A leucine on a surface loop, flanked by a tyrosine and an aspartate, sat in the middle of the site we will look at. Our target was a DarT domain-containing protein, and the binder was a helical minibinder of 81 residues. All structures and binding outcomes here were computed, and none was measured.

Here is the target: MVDIKARGIDHLVHFTNINNIDNIMRHGLLNTQDLKEQNIPFIFTDEYKLDGRHGLSLSVQFPNYKMFYSKTNKSPQNDMVVLLIAPELINEKKCLYFYGNAATTELRNMSSSDLMTDIAWETMFSDKVDGILRSELNIPNSFTTNPQAEVICLEPIEPKYIKKIICKSDDQLDRVSNYLDIVGKNEHYFKPRKDYTFW

And here is the starting binder: SEYERELAFLRAALAKARRYLREAEAGPDNGYYAKLVKFYGSEGDMTPEEVRQEAIRFLKRAIKNTRKKIREVRRQRAAAQ

A model of the two together, with the target as the first chain:
Amino acid sequence: MVDIKARGIDHLVHFTNINNIDNIMRHGLLNTQDLKEQNIPFIFTDEYKLDGRHGLSLSVQFPNYKMFYSKTNKSPQNDMVVLLIAPELINEKKCLYFYGNAATTELRNMSSSDLMTDIAWETMFSDKVDGILRSELNIPNSFTTNPQAEVICLEPIEPKYIKKIICKSDDQLDRVSNYLDIVGKNEHYFKPRKDYTFW
Amino acid sequence: SEYERELAFLRAALAKARRYLREAEAGPDNGYYAKLVKFYGSEGDMTPEEVRQEAIRFLKRAIKNTRKKIREVRRQRAAAQ
Repeated sequence: MVDIKARGIDHLVHFTNINNIDNIMRHGLLNTQDLKEQNIPFIFTDEYKLDGRHGLSLSVQFPNYKMFYSKTNKSPQNDMVVLLIAPELINEKKCLYFYGNAATTELRNMSSSDLMTDIAWETMFSDKVDGILRSELNIPNSFTTNPQAEVICLEPIEPKYIKKIICKSDDQLDRVSNYLDIVGKNEHYFKPRKDYTFW
Repeated sequence: SEYERELAFLRAALAKARRYLREAEAGPDNGYYAKLVKFYGSEGDMTPEEVRQEAIRFLKRAIKNTRKKIREVRRQRAAAQ
């Protein structure tokens, strides 16, 4: 069991096309394979290059900005919103802990059992990860050392875990306004932190 | 049907938005208003009254947009029958 409170982690982060929100709130976050098998319409924003690991990619505390920027550049009409996910999910679901981008050769070759350990979790926050020195980043304790670090959830994420739907604009907010208790507008989640390099 | 489930959800959301709007209009010590303060404070400058006015604006728009969604689902249901 990993200790999310000791690091001040308030949420996990997932971004998706706003047109997916109704299906997510009805069925939960389902991986690509489950969506296809259930014939649930979904606007996919990624090319999947993972070595057969069918999971839901989450970042810790702040969006994986490099991935977000890449998706918006490849598809200018891609109308993205941010989901804030209950962090207790990590201790209630099977999760893999990647200290960097899960598609890299080293991480693709690691076993799932090695990626599910407390050591794998702690490595996401290590002083040095893949040439990145945490002491030089000036980041909060809740942030991963590598901004591309991922938590991959191997199970469906039920709607109860979705704490917030964060919109960039009033137009987006209006489109999801029927989810009254969890919608909000906050441009901060759509901008890079100065402490992480924007690519 | 899937249409009837969606209409039930949207009608419940509409009723909730109307209740929250009445609460926000009644004054600064309402429940919905208190929920919003931390959420809209990311830019650092809104007073509690400014947050309340933004909540009122949002709730009026949410009512309008939710009614529009209800009409759209009803049209889709009628077209499918």

That leucine was the target's Leu180. The binder's first helix lay along its loop, the third helix reached the target's acidic Asp170 and Asp174, and a binder loop rested against the strands carrying the target's Lys164 and Val183. Each trial altered the best design so far, which I will call the parent sequence, and only improvements were carried forward.

## Trial 1

For the Leu10Met, Phe39Leu and Arg57Leu variant, predicted binding was worse. Met10 still touched the target's Asn178, but residue 39 left the target's strands for Asp181, and Leu57 could not keep the salt bridge to its Asp170. Either loss may have mattered.

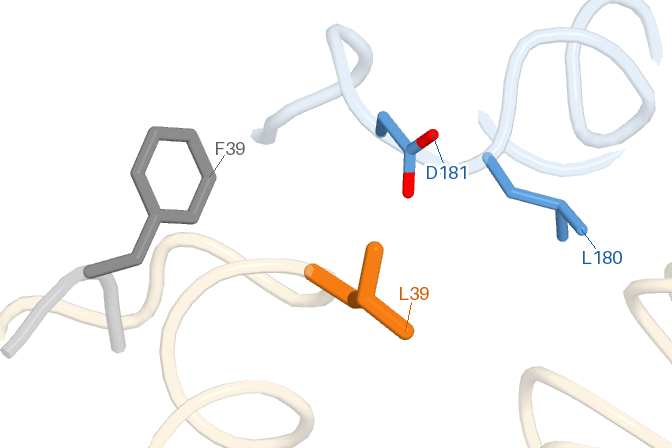
Phe39Leu near target Leu180 and Asp181, with the old binder overlaid on the new pose: old side chain gray, new orange, target residues blue. Each close-up shows one of several predicted models, with close polar atoms joined by dashes; only those that persist from model to model count as bonds in the text.

## Trial 2

Judged against the parent sequence, the Arg57Glu and Lys69Tyr variant had a far looser predicted hold. The third helix lost its salt bridge to the target's Asp170 and its hydrogen bonds to Asn178 and the Arg175 backbone. Removing positive charges beside this acidic stretch probably hurt.

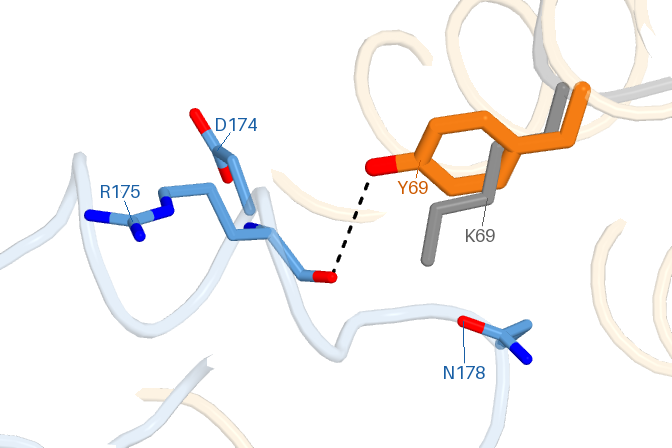
Lys69Tyr with target Asp174, Arg175 and Asn178.

## Trial 3

With Leu10Val and Leu59Gly, the modelled complex weakened greatly. Leu10 had rested on the target's Asn178, while Leu59 grazed its Leu180. The variant could not be placed reliably, so contacts offered no explanation, although glycine may have destabilized the third helix.

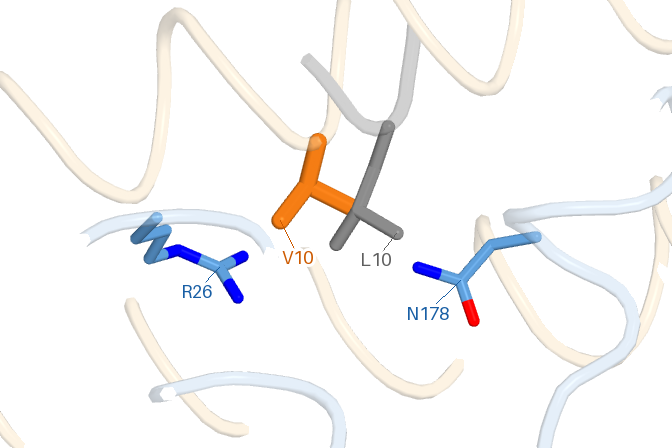
Leu10Val with target Arg26 and Asn178.

## Trial 4

Given Glu2Asp and Lys38Glu, predicted binding rose, and both substitutions entered the parent sequence. Residue 2 gave up a faint contact with the target's Arg26. On the second helix, Glu38 formed a new salt bridge to the target's Lys164, and the binder's Tyr32 settled against target Leu180. The charge reversal was a plausible contributor, though it was not tested alone.

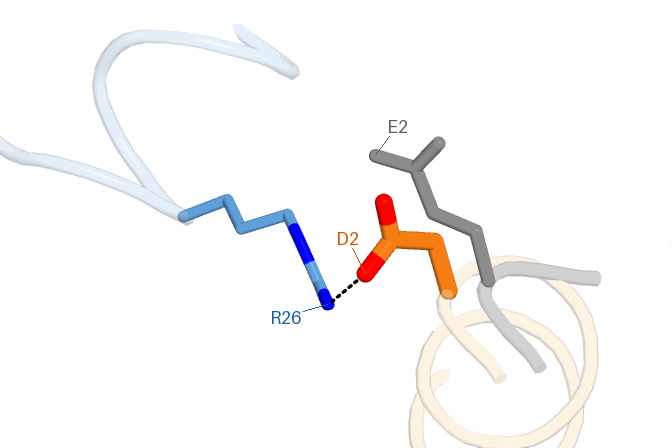
Glu2Asp with target Arg26.

## Trial 5

Think of Arg5Tyr with Pro28Ile as a predicted upgrade, and both were kept. Arg5 had put a positive charge beside the target's Arg26, whereas Tyr5 kept the packing, presumably without the repulsion. Loop residue 28 made no lasting contact either way, while the binder's Phe39 gained a backbone hydrogen bond to target Asn186.

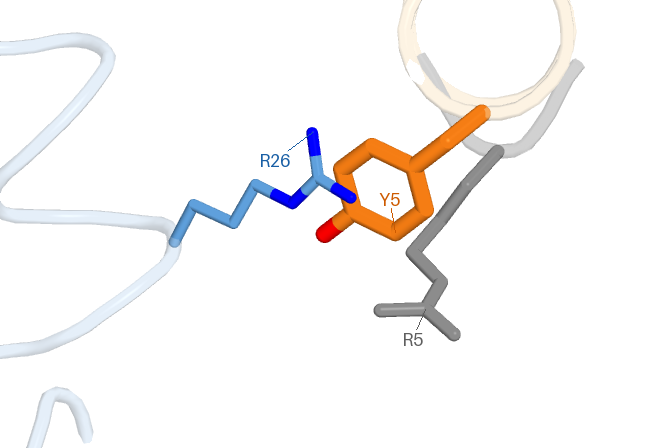
Arg5Tyr with target Arg26.

## Trial 6

Swapping in Tyr5Phe, Phe39Ser and Thr66Ile left predicted binding about equal, so the parent sequence stayed. Phe5 still lay against the target's Arg26. Ser39 traded aromatic packing on the target's Leu84, Lys164 and Ile166 for a hydrogen bond to Lys164 and contact with Gly184, while Ile66 leaned on its Asn178. Gains and losses may have cancelled.

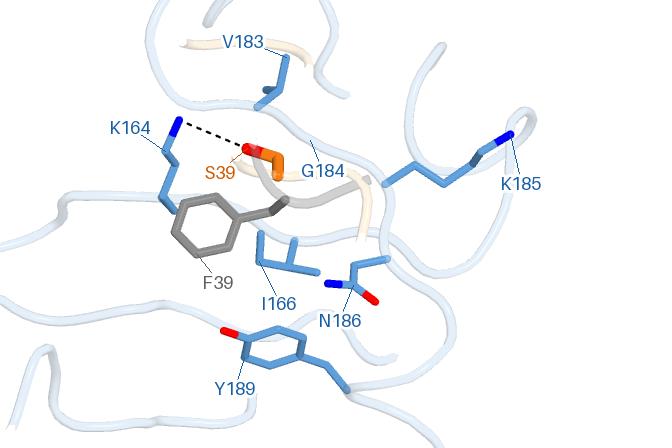
Phe39Ser with target Lys164, Ile166, Gly184 and their neighbors.

## Trial 7

For the Phe39His and Arg61Gly variant, the modelled interface bound far worse. His39 shifted onto the target's Gly184, and Gly61 lost the salt bridge to its Asp174. Since position 39 had just tolerated serine, albeit in other company, I suspect the missing arginine and the flexibility of a glycine within a helix.

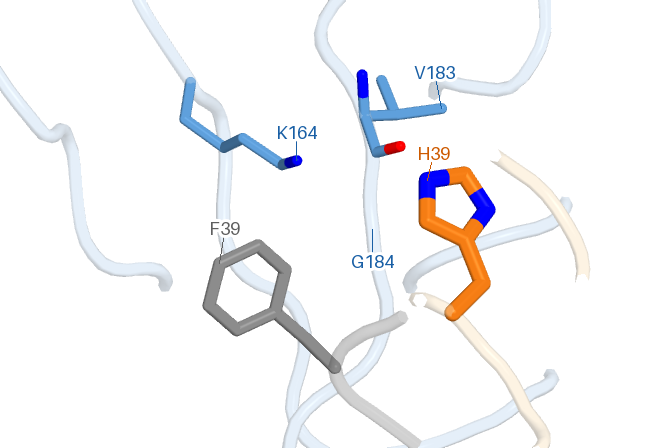
Phe39His near target Lys164, Val183 and Gly184, with the old binder overlaid on the new pose.

## Trial 8

Against the parent sequence, the Asn30Thr, Tyr33Gln and Gly41Arg variant had a firmer predicted hold, and all three substitutions were carried forward. Positions 30 and 33 made no steady contact before or after. In the binder's loop, Gly41 had only brushed the target's Asn186, but the long arginine reached its His188, packing and hydrogen bonding there. That was the likeliest contribution, though not an isolated one.

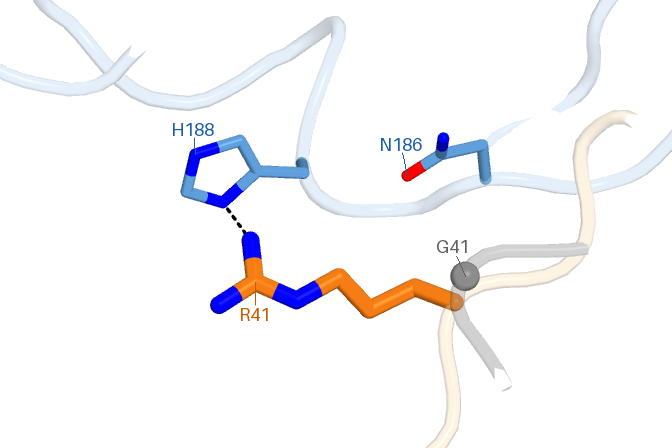
Gly41Arg with target Asn186 and His188.

## Trial 9

Owing to Leu10Thr and Tyr20Ala, the modelled complex weakened sharply. Thr10 scarcely reached the target's Asn178, and Ala20 lost the tyrosine's packing and hydrogen bond with its Asp181. The binder's Tyr32 moved from target Leu180 to Asp181, apparently without making up the difference.

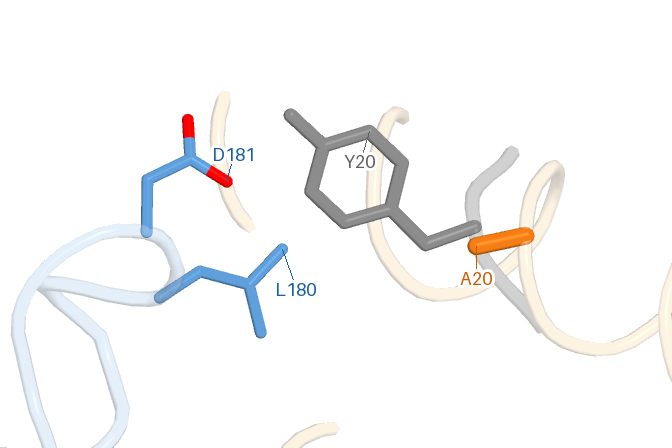
Tyr20Ala with target Leu180 and Asp181.

## Trial 10

Given Tyr32Glu and Glu38Lys, predicted binding dropped steeply. Tyr32 had covered the target's Leu180 and hydrogen bonded to its backbone, and glutamate did neither. Lys38 lost what had become a faint contact with the target's Lys164. Both new charges may have been unwelcome, near the target's Asp181 and Lys164 respectively.

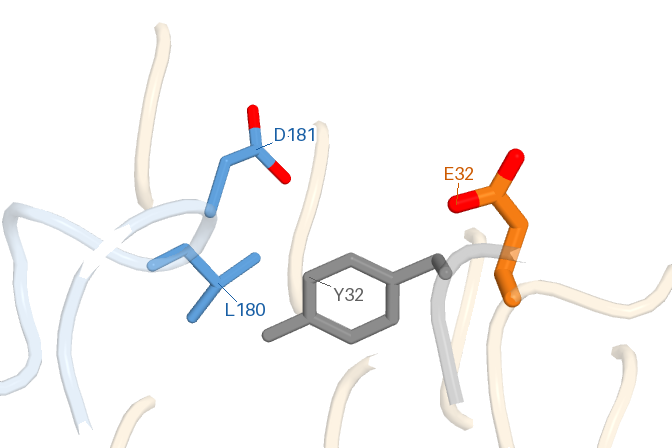
Tyr32Glu with target Leu180 and Asp181.

## Trial 11

Leu10Tyr with Ala13Tyr amounted to a predicted downgrade. Tyr10 left the target's Asn178 to hydrogen bond with its Asp22, and Tyr13 spread from target Asn178 across Tyr179 and Leu180. Yet the binder's Tyr20 lost its grip on target Asp181, suggesting that the extra bulk disturbed the seating of the first helix.

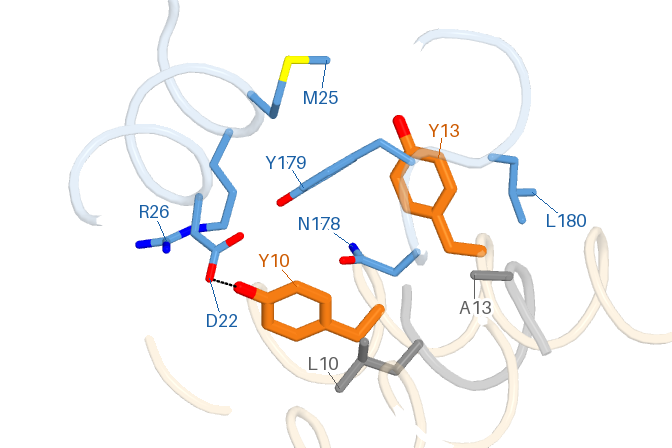
Ala13Tyr and Leu10Tyr with target Asp22, Asn178, Tyr179, Leu180 and their neighbors.

## Trial 12

Swapping in Lys35Gln and Arg41Gly left a binder predicted to be far weaker. Residue 35 lost its backbone hydrogen bond to the target's Lys164, residue 41 let go of its His188, and the binder shifted position. This fitted a useful role for Arg41, though the two substitutions could not be separated.

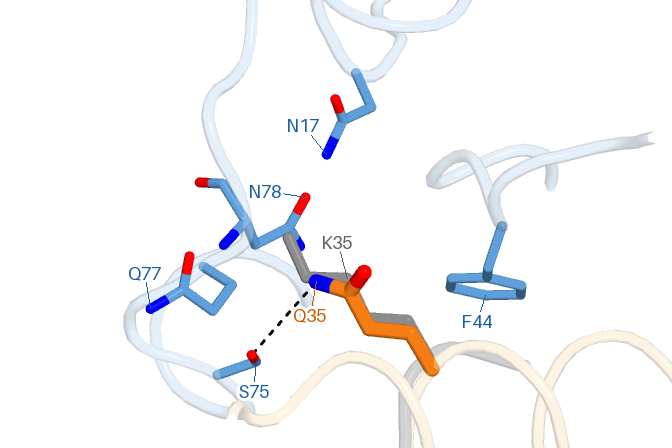
Lys35Gln with target Asn17, Phe44, Ser75, Gln77 and Asn78, the old binder overlaid on the new pose.

## Trial 13

For the Leu10Tyr and Arg61His variant, computed binding was far worse. Tyr10 stayed on the target's Asn178, and His61 touched its Asp174 without the former salt bridge. Shorter and mostly uncharged, histidine was probably a poor stand-in for arginine. The binder's Tyr32 also came off target Leu180.

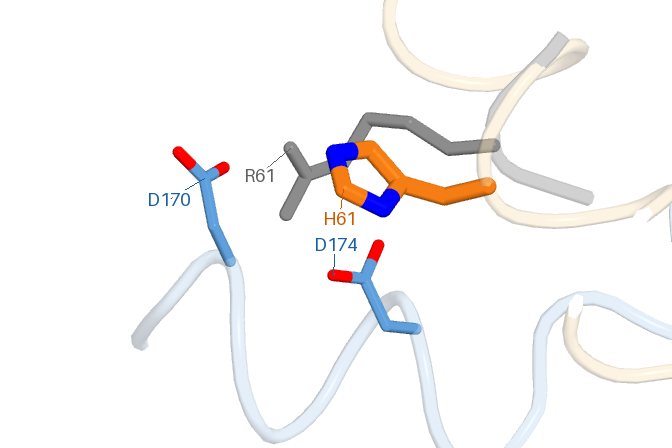
Arg61His with target Asp170 and Asp174.

## Trial 14

Compared with the parent sequence, the Tyr32Leu and Ala62Val variant had a much looser predicted hold. Leu32, lacking both ring and hydroxyl, lost the target's Leu180. Val62 kept alanine's contact with target Ser177 and reached Leu180 too, but the binder's Ala17 came away from that leucine, perhaps through crowding.

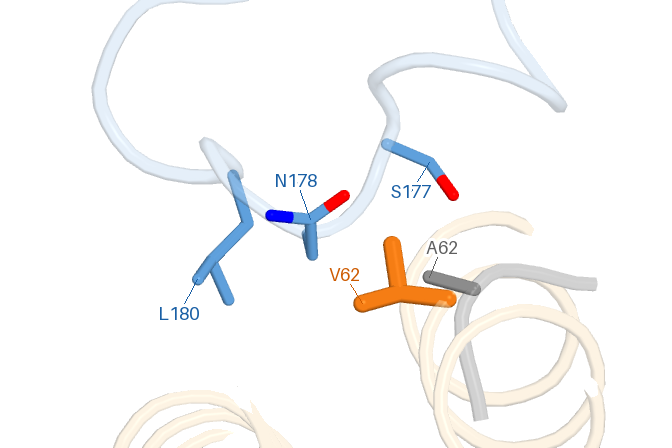
Ala62Val with target Ser177, Asn178 and Leu180.

## Trial 15

With Tyr20Lys, Tyr32Phe and Thr66Tyr, the modelled complex weakened greatly. No dependable pose emerged, so the new contacts were unknown. The original tyrosines had hydrogen bonded to the target's Asp181 and Leu180 backbone, and Thr66 had just skimmed its Asn178. Lost hydroxyls or added bulk could have been responsible.

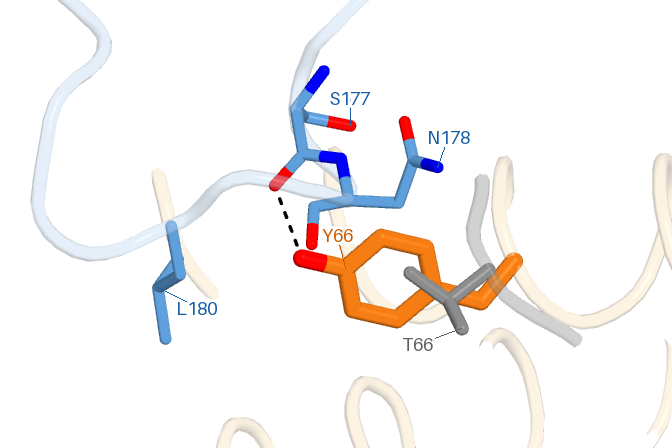
Thr66Tyr with target Ser177, Asn178 and Leu180.

## Trial 16

Given Asp2Glu and Tyr32Leu, predicted binding fell a long way. Asp2 had by now formed a salt bridge with the target's Arg26, which the longer Glu2 hardly touched. Leu32 again failed to engage target Leu180, adding to the case for tyrosine there.

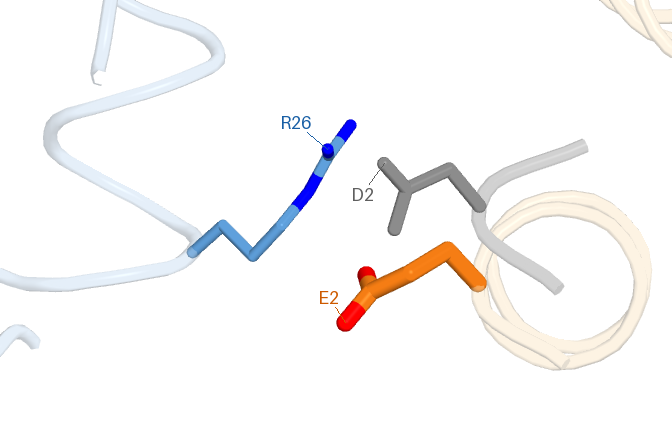
Asp2Glu with target Arg26.

## Trial 17

Think of Phe39Ile with Leu59Phe as a predicted downgrade. Residue 59 remained at the fringe of the target's Leu180. The binder shifted, and residue 39 left the target's Leu84, Lys164, Ile166 and Tyr189 for Leu173 and a backbone hydrogen bond with Lys185. Branched isoleucine may have fitted the original patch less well than a flat ring.

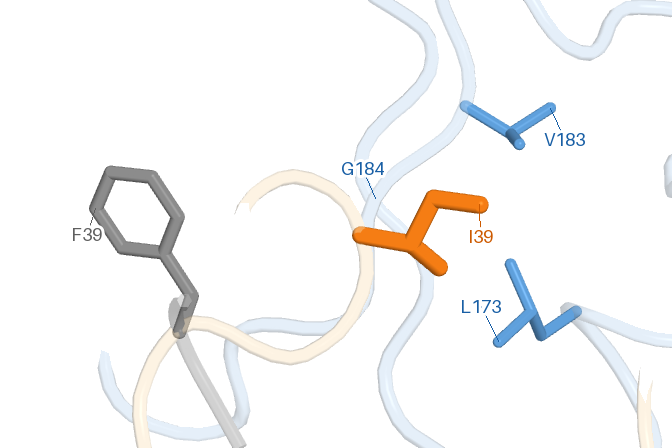
Phe39Ile near target Leu173, Val183 and Gly184, with the old binder overlaid on the new pose.

## Trial 18

Swapping in Ala13His, Leu36Lys and Asn65Lys left a binder predicted to be weaker. His13 added contact with the target's Leu180, and Lys36 hydrogen bonded to its Val183 backbone. But Lys65 held only the backbone of target Asp174, losing asparagine's side-chain bond and packing, and the binder's Asp2, Tyr5 and Phe9 lost contacts. Those losses seemed to outweigh the gains.

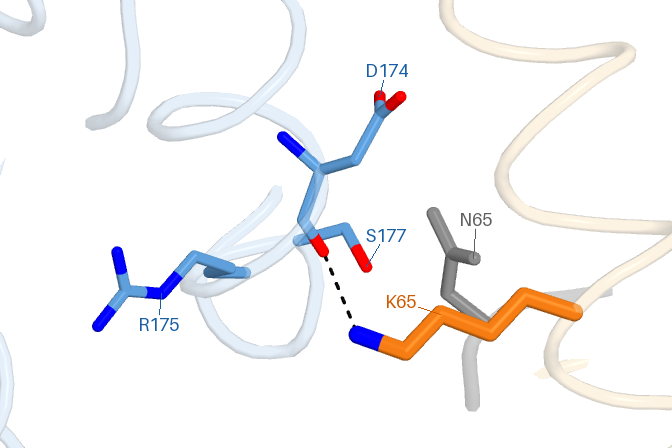
Asn65Lys with target Asp174, Arg175 and Ser177.

## What the predictions favored

The best design came from trial 8, and it was predicted to bind far better than the start, with a confidently modelled interface. It carried Glu2Asp, Arg5Tyr, Pro28Ile, Asn30Thr, Tyr33Gln, Lys38Glu and Gly41Arg.

Here is its sequence: SDYEYELAFLRAALAKARRYLREAEAGIDTGYQAKLVEFYRSEGDMTPEEVRQEAIRFLKRAIKNTRKKIREVRRQRAAAQ

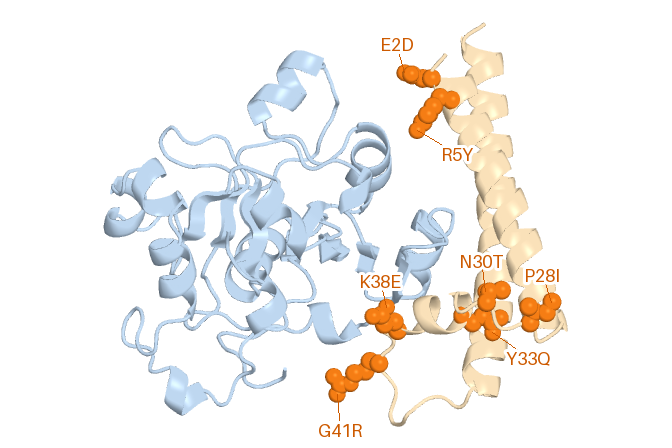
The final complex, with the target pale blue, the binder pale orange and side chains that differ from the start as orange spheres.

So what did this target want? Substitutions always came in groups, so these lessons are inferences. Around the target's Leu180 and Asp181, the predictions favored tyrosines at binder positions 32 and 20, able both to pack and to hydrogen bond. Nearby they favored the binder's Leu10 and small residues at 13 and 62. The binder's Phe58 also lay against target Leu180, but was never varied.

Along the third helix, they favored Arg57 and Arg61 opposite the target's Asp170 and Asp174, with the binder's Asn65 and Lys69 supplying hydrogen bonds. Facing the target's Arg26, they favored aspartate at binder position 2 and an uncharged aromatic at 5. They also favored glutamate at 38 near the target's Lys164, and arginine at 41 against its His188. The binder's Phe39 suited the target's strands, although serine was tolerated in one combination.

The changes to avoid, by these predictions, were replacing either central tyrosine, stripping positive charge from the third helix or putting glycine in it, and adding bulk that won new contacts at the expense of existing ones.